Researcher: The target is tumor necrosis factor receptor superfamily member 5, also called CD40, in a version from Neognathae, the group holding most living birds. The sequence may cover only one domain.

Target: MTNCKLSLQITLPCESEQHYEYSGRCCTKCEPGKYMSARCTGTSDSVCQPCGPNEYMDVWNEEDKCLLHKICDQGKALREVNPGNSTFQRQCACTVGYHWNEDCDCCQRNTMCAPGFGAEHPGKIQKKRGYTK

The binder is a 65-residue minibinder.

Starting design: QKQTELDEKKKEFEEFIEALKTKNMKKFSKQQKRRILYKMQRFARKNGLGGPNEIEKIYKKLMKQ

Predicted starting complex, target first:
């Protein structure tokens, strides 16, 4: 008479971008701006914690840490044009007087005249001109 | 000894990158691509192989293939 408790749990696989399968269960991922500090258990859903300072996560995720924001390195002529937040990455752009060059993946100084001196010190050979964004 | 371990981690990272070059990135979801970026950034951070800027540069090239 006893043990007639059969529970058929056959929701396989998880069908949503917001869920993941763990130990035969369909559990909730962490929303953007958070990371997963603990996976679900038989009695509780995932534990999510906010990203730390200078970190972000822009997708539903099951990661155990957030991504670091990129650095707008002033020494490479980059400046911050959008600080970002916990849900999207910081945006950098070349500072005034520079343009982005895809070949070097860097900022290059704009040329003010066809071959010749710039505004400050002489002695350099011609430079490429143009905008790349 | 410390240099040898660094060289091994660098090789492991480069092998991971090379394996990704054979994949069709158009078949990957945004979440899957972010998981790749996460793995790259975390491994590089743990092993001193580069910061977020260097990792983003590599990632962008991989995602364009």
């Amino acid at each position: 008479m006893t043990n007639c408790k059969l529970s058929l749990q056959i929701t396989l696989p998880c069908e949503s971008e917001q869920h993941y399968e763990y130990s035969g269960r369909c559990c909730t991922k962490c929303e953007p701006g958070k990371y997963m500090s603990a996976r679900c258990t038989g009695t509780s859903d995932s534990v999510c914690q906010p990203c730390g300072p200078n970190e972000y996560m822009d997708v539903w995720n099951e990661e155990d840490k957030c991504l670091l924001h990129k650095i707008c390195d002033q020494g490479k002529a980059l400046r911050e044009v959008n600080p970002g937040n916990s849900t999207f990455q910081r945006q950098c752009a070349c500072t005034v007087g520079y343009h982005w060059n895809e070949d070097c993946d860097c900022c290059q100084r704009n040329t003010m005249c066809a071959p010749g001196f710039g505004a400050e010190h002489p002695g350099k050979i011609q430079k490429k001109r143009g905008y790349t964004k | 000894q410390k240099q040898t371990e660094l060289d091994e981690k660098k090789k492991e990272f480069e092998e991971f990158i090379e394996a990704l070059k054979t994949k069709n990135m158009k078949k990957f979801s945004k979440q899957q691509k972010r998981r790749i970026l996460y793995k790259m950034q975390r491994f590089a951070r743990k092993n001193g192989l580069g910061g977020p800027n260097e990792i983003e540069k590599i990632y962008k090239k991989l995602m364009k293939q």

What does the site look like?

Modeller: It is mostly loops, rich in charge. Acidic target residues E17, D58, E63, D64 and D105 sit among basic K29, K65 and K70, with a greasy patch at L67, L68 and I71. The binder lays helix 2 and helix 3 across it. The interfaces are models, and the effects on binding are predictions scored from them, not measurements. Each round makes one replacement in the current lead, which changes only if the variant is predicted to be better.

Researcher: Start with K57S, on helix 3. Is binding to the target diminished in the K57S variant?

Modeller: No, it is predicted to be enhanced, and S57 joins the current lead. K57 packs against target D105, while S57 hydrogen-bonds to it. Nearby, the binder's E56 gains a hydrogen bond to target Q89. A small hydroxyl side chain probably suits this acidic spot well enough to replace a lysine that forms no salt bridge here.

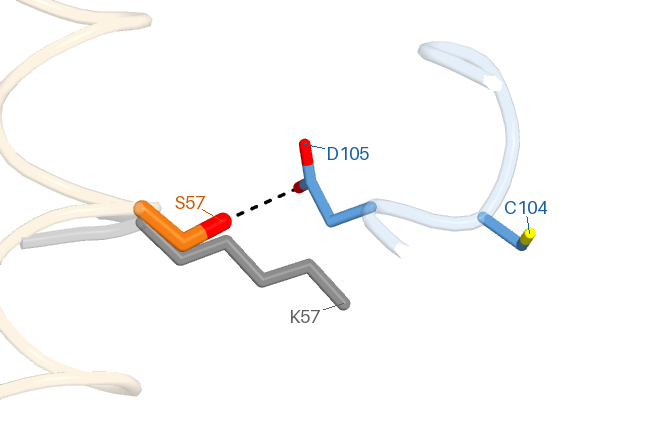
Close-up of K57S, with the old side chain gray, the new one orange, and target C104 and D105 blue. The close-ups each come from a single predicted structure, whose polar contacts are dashed; a bond that most other predictions lack is treated as absent in the text.

Researcher: Next is R45V, on helix 2. Would it be considered an affinity-maturing change?

Modeller: Yes, it is predicted to mature affinity, and V45 is carried forward. The contacts don't explain why. R45 packs on target L68, and the shorter V45 only grazes it. Elsewhere, S57 now also packs on target D105, but E56 loses its hydrogen bond to Q89.

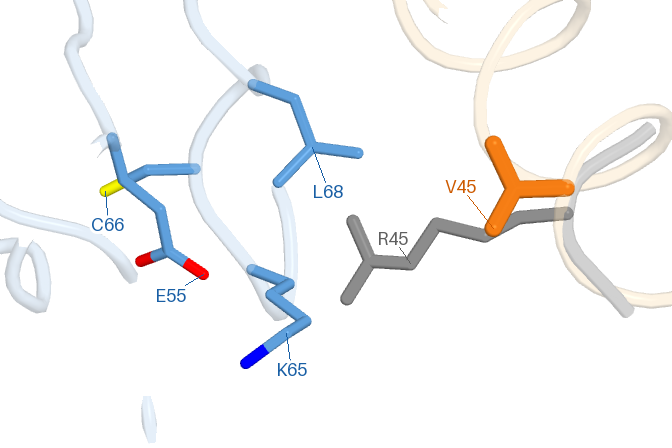
Close-up of R45V, with target E55, K65, C66 and L68.

Researcher: Now K61W, on helix 3. Can this variant out-bind the current lead?

Modeller: No, it is predicted to fall far short, so K61 stays. K61 makes only marginal contact with target D105. With W61 the model settles on no reliable pose, so there are no new contacts to read. One plausible reason is that a bulky aromatic ring is hard to place beside that acidic residue.

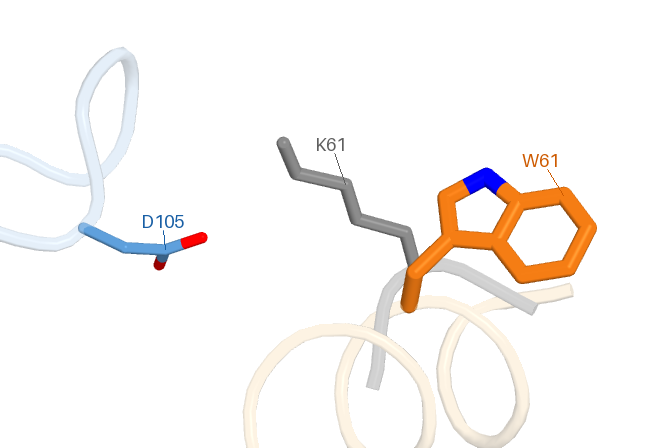
Close-up of K61W, laid onto the earlier design's pose, with target D105.

Researcher: N53Y, also on helix 3. Would ordering it give me a better binder than I have now?

Modeller: No, a much worse one, by prediction, and N53 is retained. N53 packs on target K70 and I71, and its side chain hydrogen-bonds to the backbone of I71. The tyrosine variant has no dependable pose. Tyrosine is much larger than asparagine, so it may not fit where N53 makes those contacts.

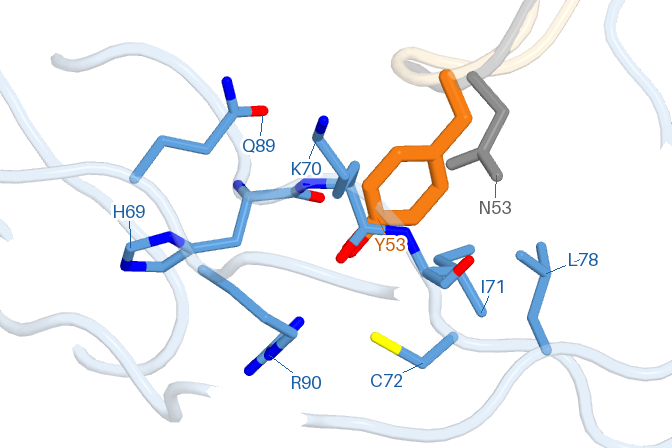
Close-up of N53Y, laid onto the earlier design's pose, with target H69, K70, I71, C72, L78, Q89 and R90.

Researcher: R35E, on helix 2. Does this replacement diminish binding to the target?

Modeller: Yes, the predicted loss is large, and R35 stays. R35 forms salt bridges with target E62 and E63, though it also sits near target R39, a like charge. E35 gives up both acidic partners and pairs with target K29 instead. The binder's K30 also loses its salt bridge with target D58. The likely problem is a negative side chain facing a negative patch.

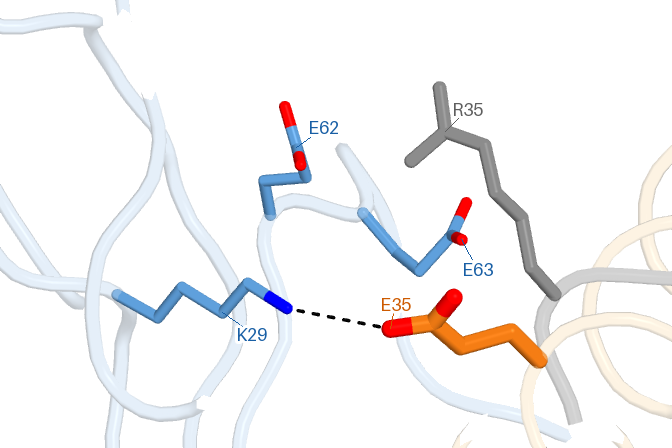
Close-up of R35E, with target K29, E62 and E63.

Researcher: Y38L, on helix 2. Would that count as affinity-maturing?

Modeller: Yes, affinity is predicted to improve, and L38 enters the current lead. Y38 packs on target E63 and K65 and hydrogen-bonds to D64. L38 drops that hydrogen bond, keeps the packing and adds contact with target L67. A greasy side chain probably suits the leucine there, enough to outweigh the lost hydrogen bond.

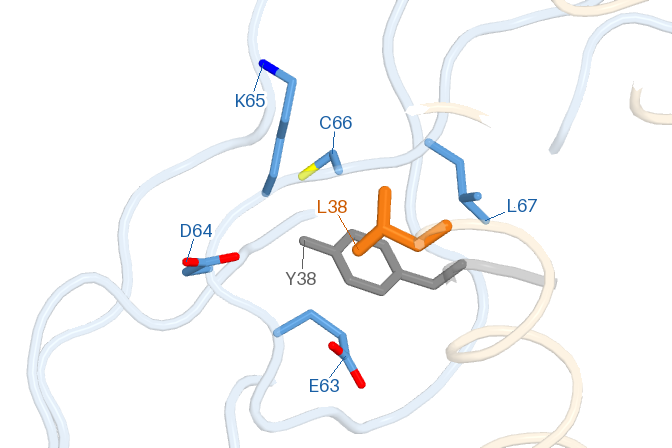
Close-up of Y38L, with target E63, D64, K65, C66 and L67.

Researcher: Back to position 57, with S57Y. Can it out-bind the current lead?

Modeller: No, it is predicted to tie, so S57 stays. S57 hydrogen-bonds to target D105 and packs on it. Y57 still packs on D105, but its hydrogen bond goes to the backbone of target D103. Both side chains carry a hydroxyl and both find a hydrogen bond, which may be why the size difference matters little.

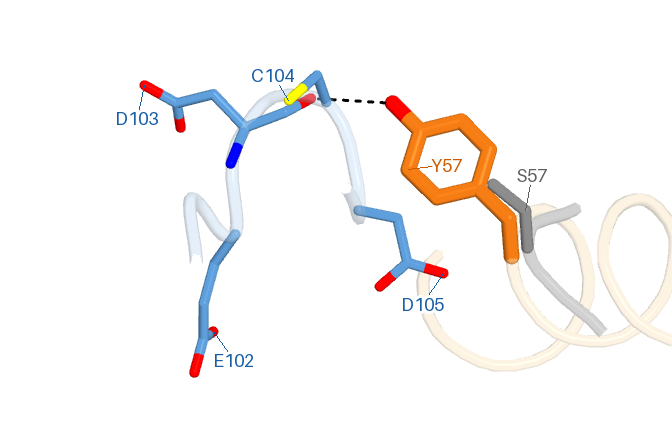
Close-up of S57Y, with target E102, D103, C104 and D105.

Researcher: R35K, then. Would ordering it give me a better binder than I have now?

Modeller: No, an equivalent one, as far as the model can tell, and R35 remains. Like R35, K35 packs on target E63 and forms a salt bridge with it. Keeping the positive charge is probably what preserves the predicted binding.

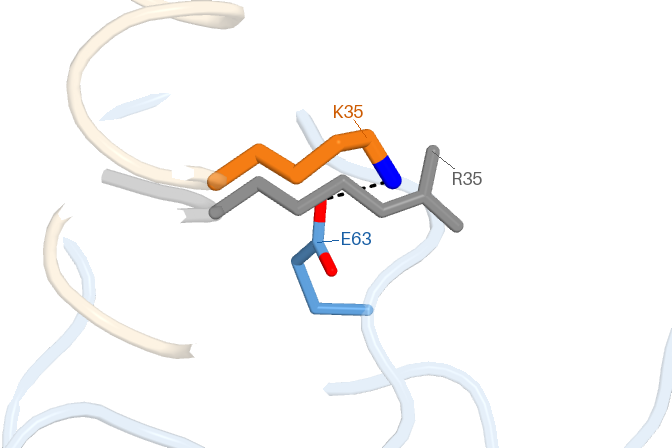
Close-up of R35K, with target E63.

Researcher: M25L, in a loop of the binder. Is binding diminished?

Modeller: No, it is predicted to be unchanged, and M25 is kept. Neither M25 nor L25 has a steady contact with the target, so a swap between two greasy side chains has little to act on. Small shifts appear elsewhere: R35 picks up a salt bridge with target E62, and the binder's K60 comes near target K70, a like charge.

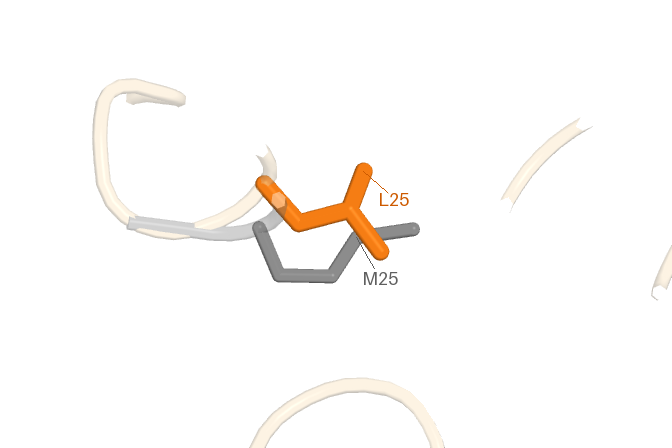
Close-up of M25L, where no target residue is close enough to be drawn.

Researcher: R35N. Would it be considered an affinity-maturing change?

Modeller: No, it is predicted to erode affinity, and R35 holds its place. N35 still packs on target E63 and hydrogen-bonds to it, but the salt bridge is gone. An uncharged side chain is probably a weaker partner for that glutamate than arginine or lysine.

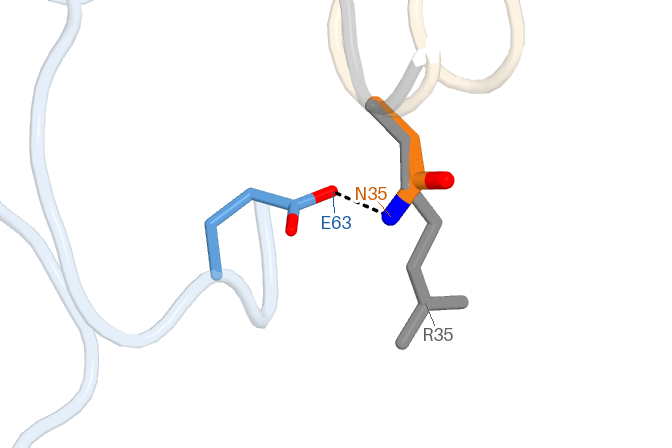
Close-up of R35N, with target E63.

Researcher: E56K, on helix 3. Can the variant out-bind the current lead?

Modeller: No, the prediction puts it far behind, and E56 stays. E56 forms a salt bridge with target K70. The lysine variant yields no trustworthy pose, so its contacts can't be described. Reversing the charge would set lysine against lysine, and that repulsion is a likely cause.

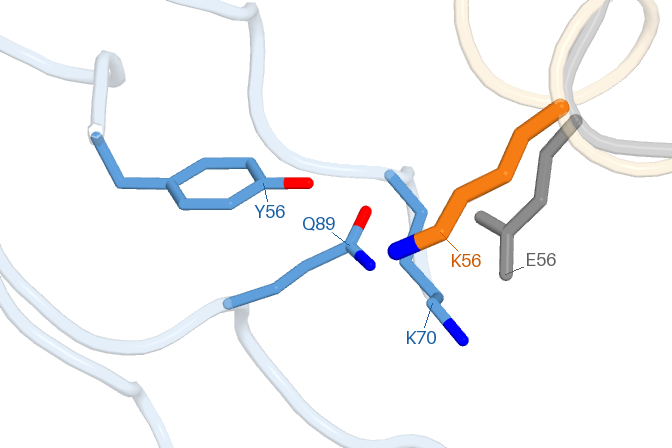
Close-up of E56K, laid onto the earlier design's pose, with target Y56, K70 and Q89.

Researcher: E54W, on the same helix. Would ordering it give me a better binder?

Modeller: No, an equivalent one is expected, and E54 is retained. E54 has only a fleeting contact with target K76, and W54 has no steady contact at all. With so little at stake here, a neutral result is unsurprising.

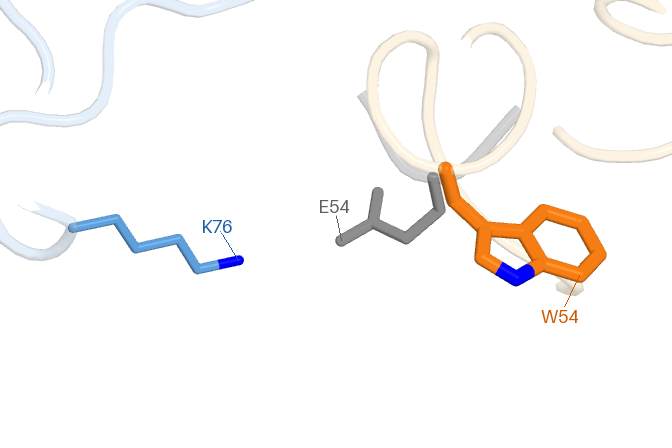
Close-up of E54W, with target K76.

Researcher: Q31R, on helix 2. Does it diminish binding to the target?

Modeller: Yes, severely, according to the prediction, and Q31 stays. Q31's side chain hydrogen-bonds to the backbones of target E17 and W60 and to K29, and it packs on E17 and V59. R31 loses all of that and ends up close to target K29. Two positive charges side by side probably repel.

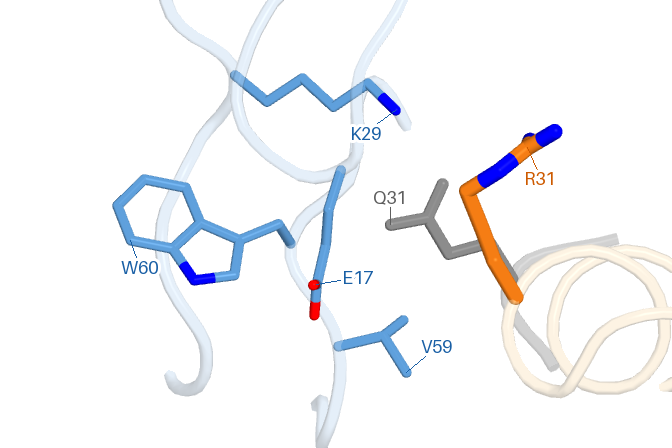
Close-up of Q31R, with target E17, K29, V59 and W60.

Researcher: L38H revisits position 38. Is it affinity-maturing?

Modeller: No, it is predicted to erode affinity badly, so L38 stays. L38 packs on target E63, K65 and L67. With H38 the model commits to no pose. Histidine is more polar than leucine, so it is probably a poorer match for L67.

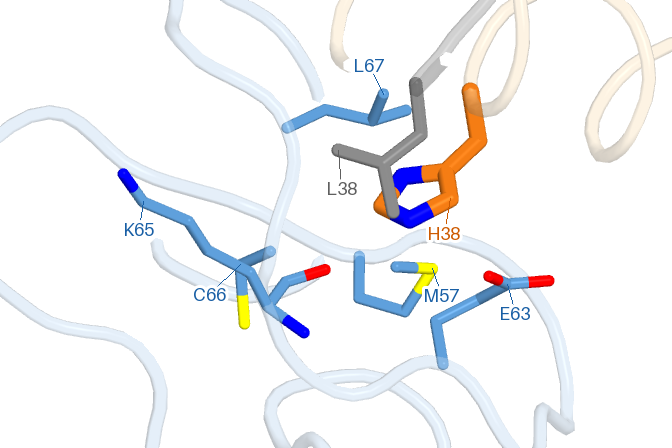
Close-up of L38H, with target M57, E63, K65, C66 and L67.

Researcher: R34N, on helix 2. Can it out-bind the current lead?

Modeller: No, it is predicted to fall short, and R34 is kept. R34 forms a salt bridge with target D58 and packs on D58 and V59. N34 keeps the V59 packing but has only a hydrogen bond to D58. Losing the positive charge is the likely cost.

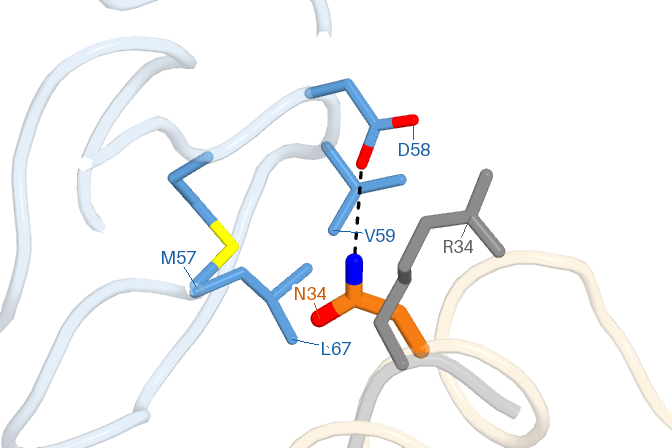
Close-up of R34N, with target M57, D58, V59 and L67.

Researcher: Q31M, at position 31 again. Would ordering it give me a better binder than I have now?

Modeller: No, a worse one, by prediction, and Q31 remains. M31 packs on target K29 and V59 but makes none of Q31's hydrogen bonds. Methionine's side chain can't replace them, which probably explains the loss.

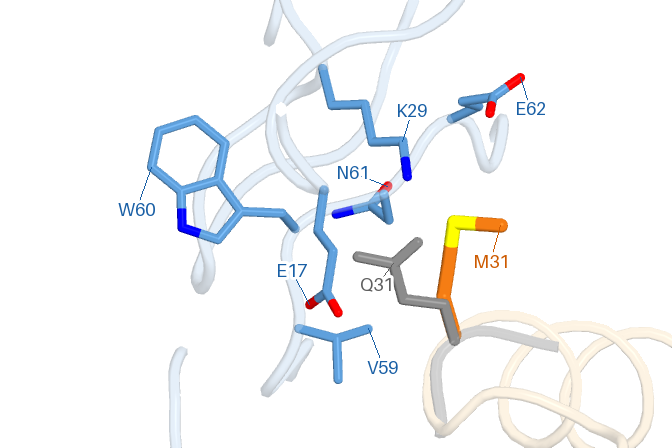
Close-up of Q31M, with target E17, K29, V59, W60, N61 and E62.

Researcher: And E56D, on helix 3. Is binding to the target diminished?

Modeller: No, it is predicted to be undiminished, but not improved either, so E56 stays. D56 keeps the salt bridge with target K70, and the retained negative charge probably accounts for the tie. Elsewhere, S57 loses its hydrogen bond to target D105, while R34 gains packing on target L67.

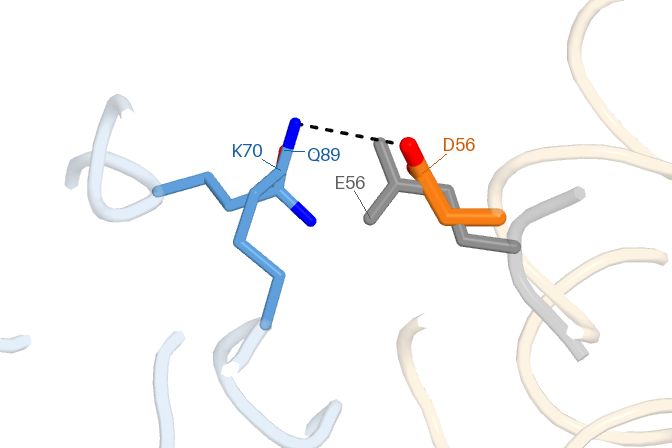
Close-up of E56D, with target K70 and Q89.

Researcher: So which design is the overall best?

Modeller: The one carrying K57S, R45V and Y38L, predicted to bind far better than the starting design.

Final design: QKQTELDEKKKEFEEFIEALKTKNMKKFSKQQKRRILLKMQRFAVKNGLGGPNEIESIYKKLMKQ

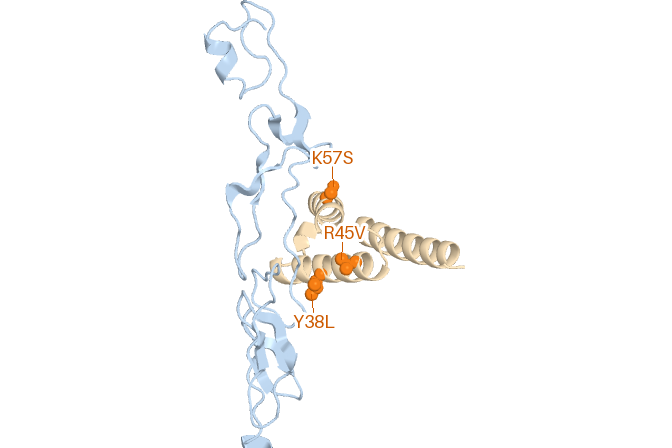
The whole final complex, with the target pale blue, the binder pale orange, and the side chains that differ from the start shown as orange spheres.

Researcher: What does this target want from a binder?

Modeller: The predictions favor matching its charges along helix 2. Position 35 needs a positive side chain facing target E63: arginine and lysine tie, asparagine is worse, and glutamate far worse. R34 does a similar job at target D58, where asparagine falls short. Position 31 favors glutamine, whose hydrogen bonds neither methionine nor arginine replaces. Position 38 favors leucine over tyrosine and, by a wide margin, over histidine.

On helix 3, position 56 needs a negative charge for target K70. Glutamate and aspartate both serve, and lysine should be avoided. Position 57 takes serine or tyrosine equally well, and serine is favored over lysine. N53 is best left alone, at least against tyrosine, and tryptophan is best avoided at 61. Valine is favored over arginine at 45, for reasons the contacts leave open. Positions 25 and 54 look tolerant in the single replacement tried at each. Whether any of these designs really binds is still unknown.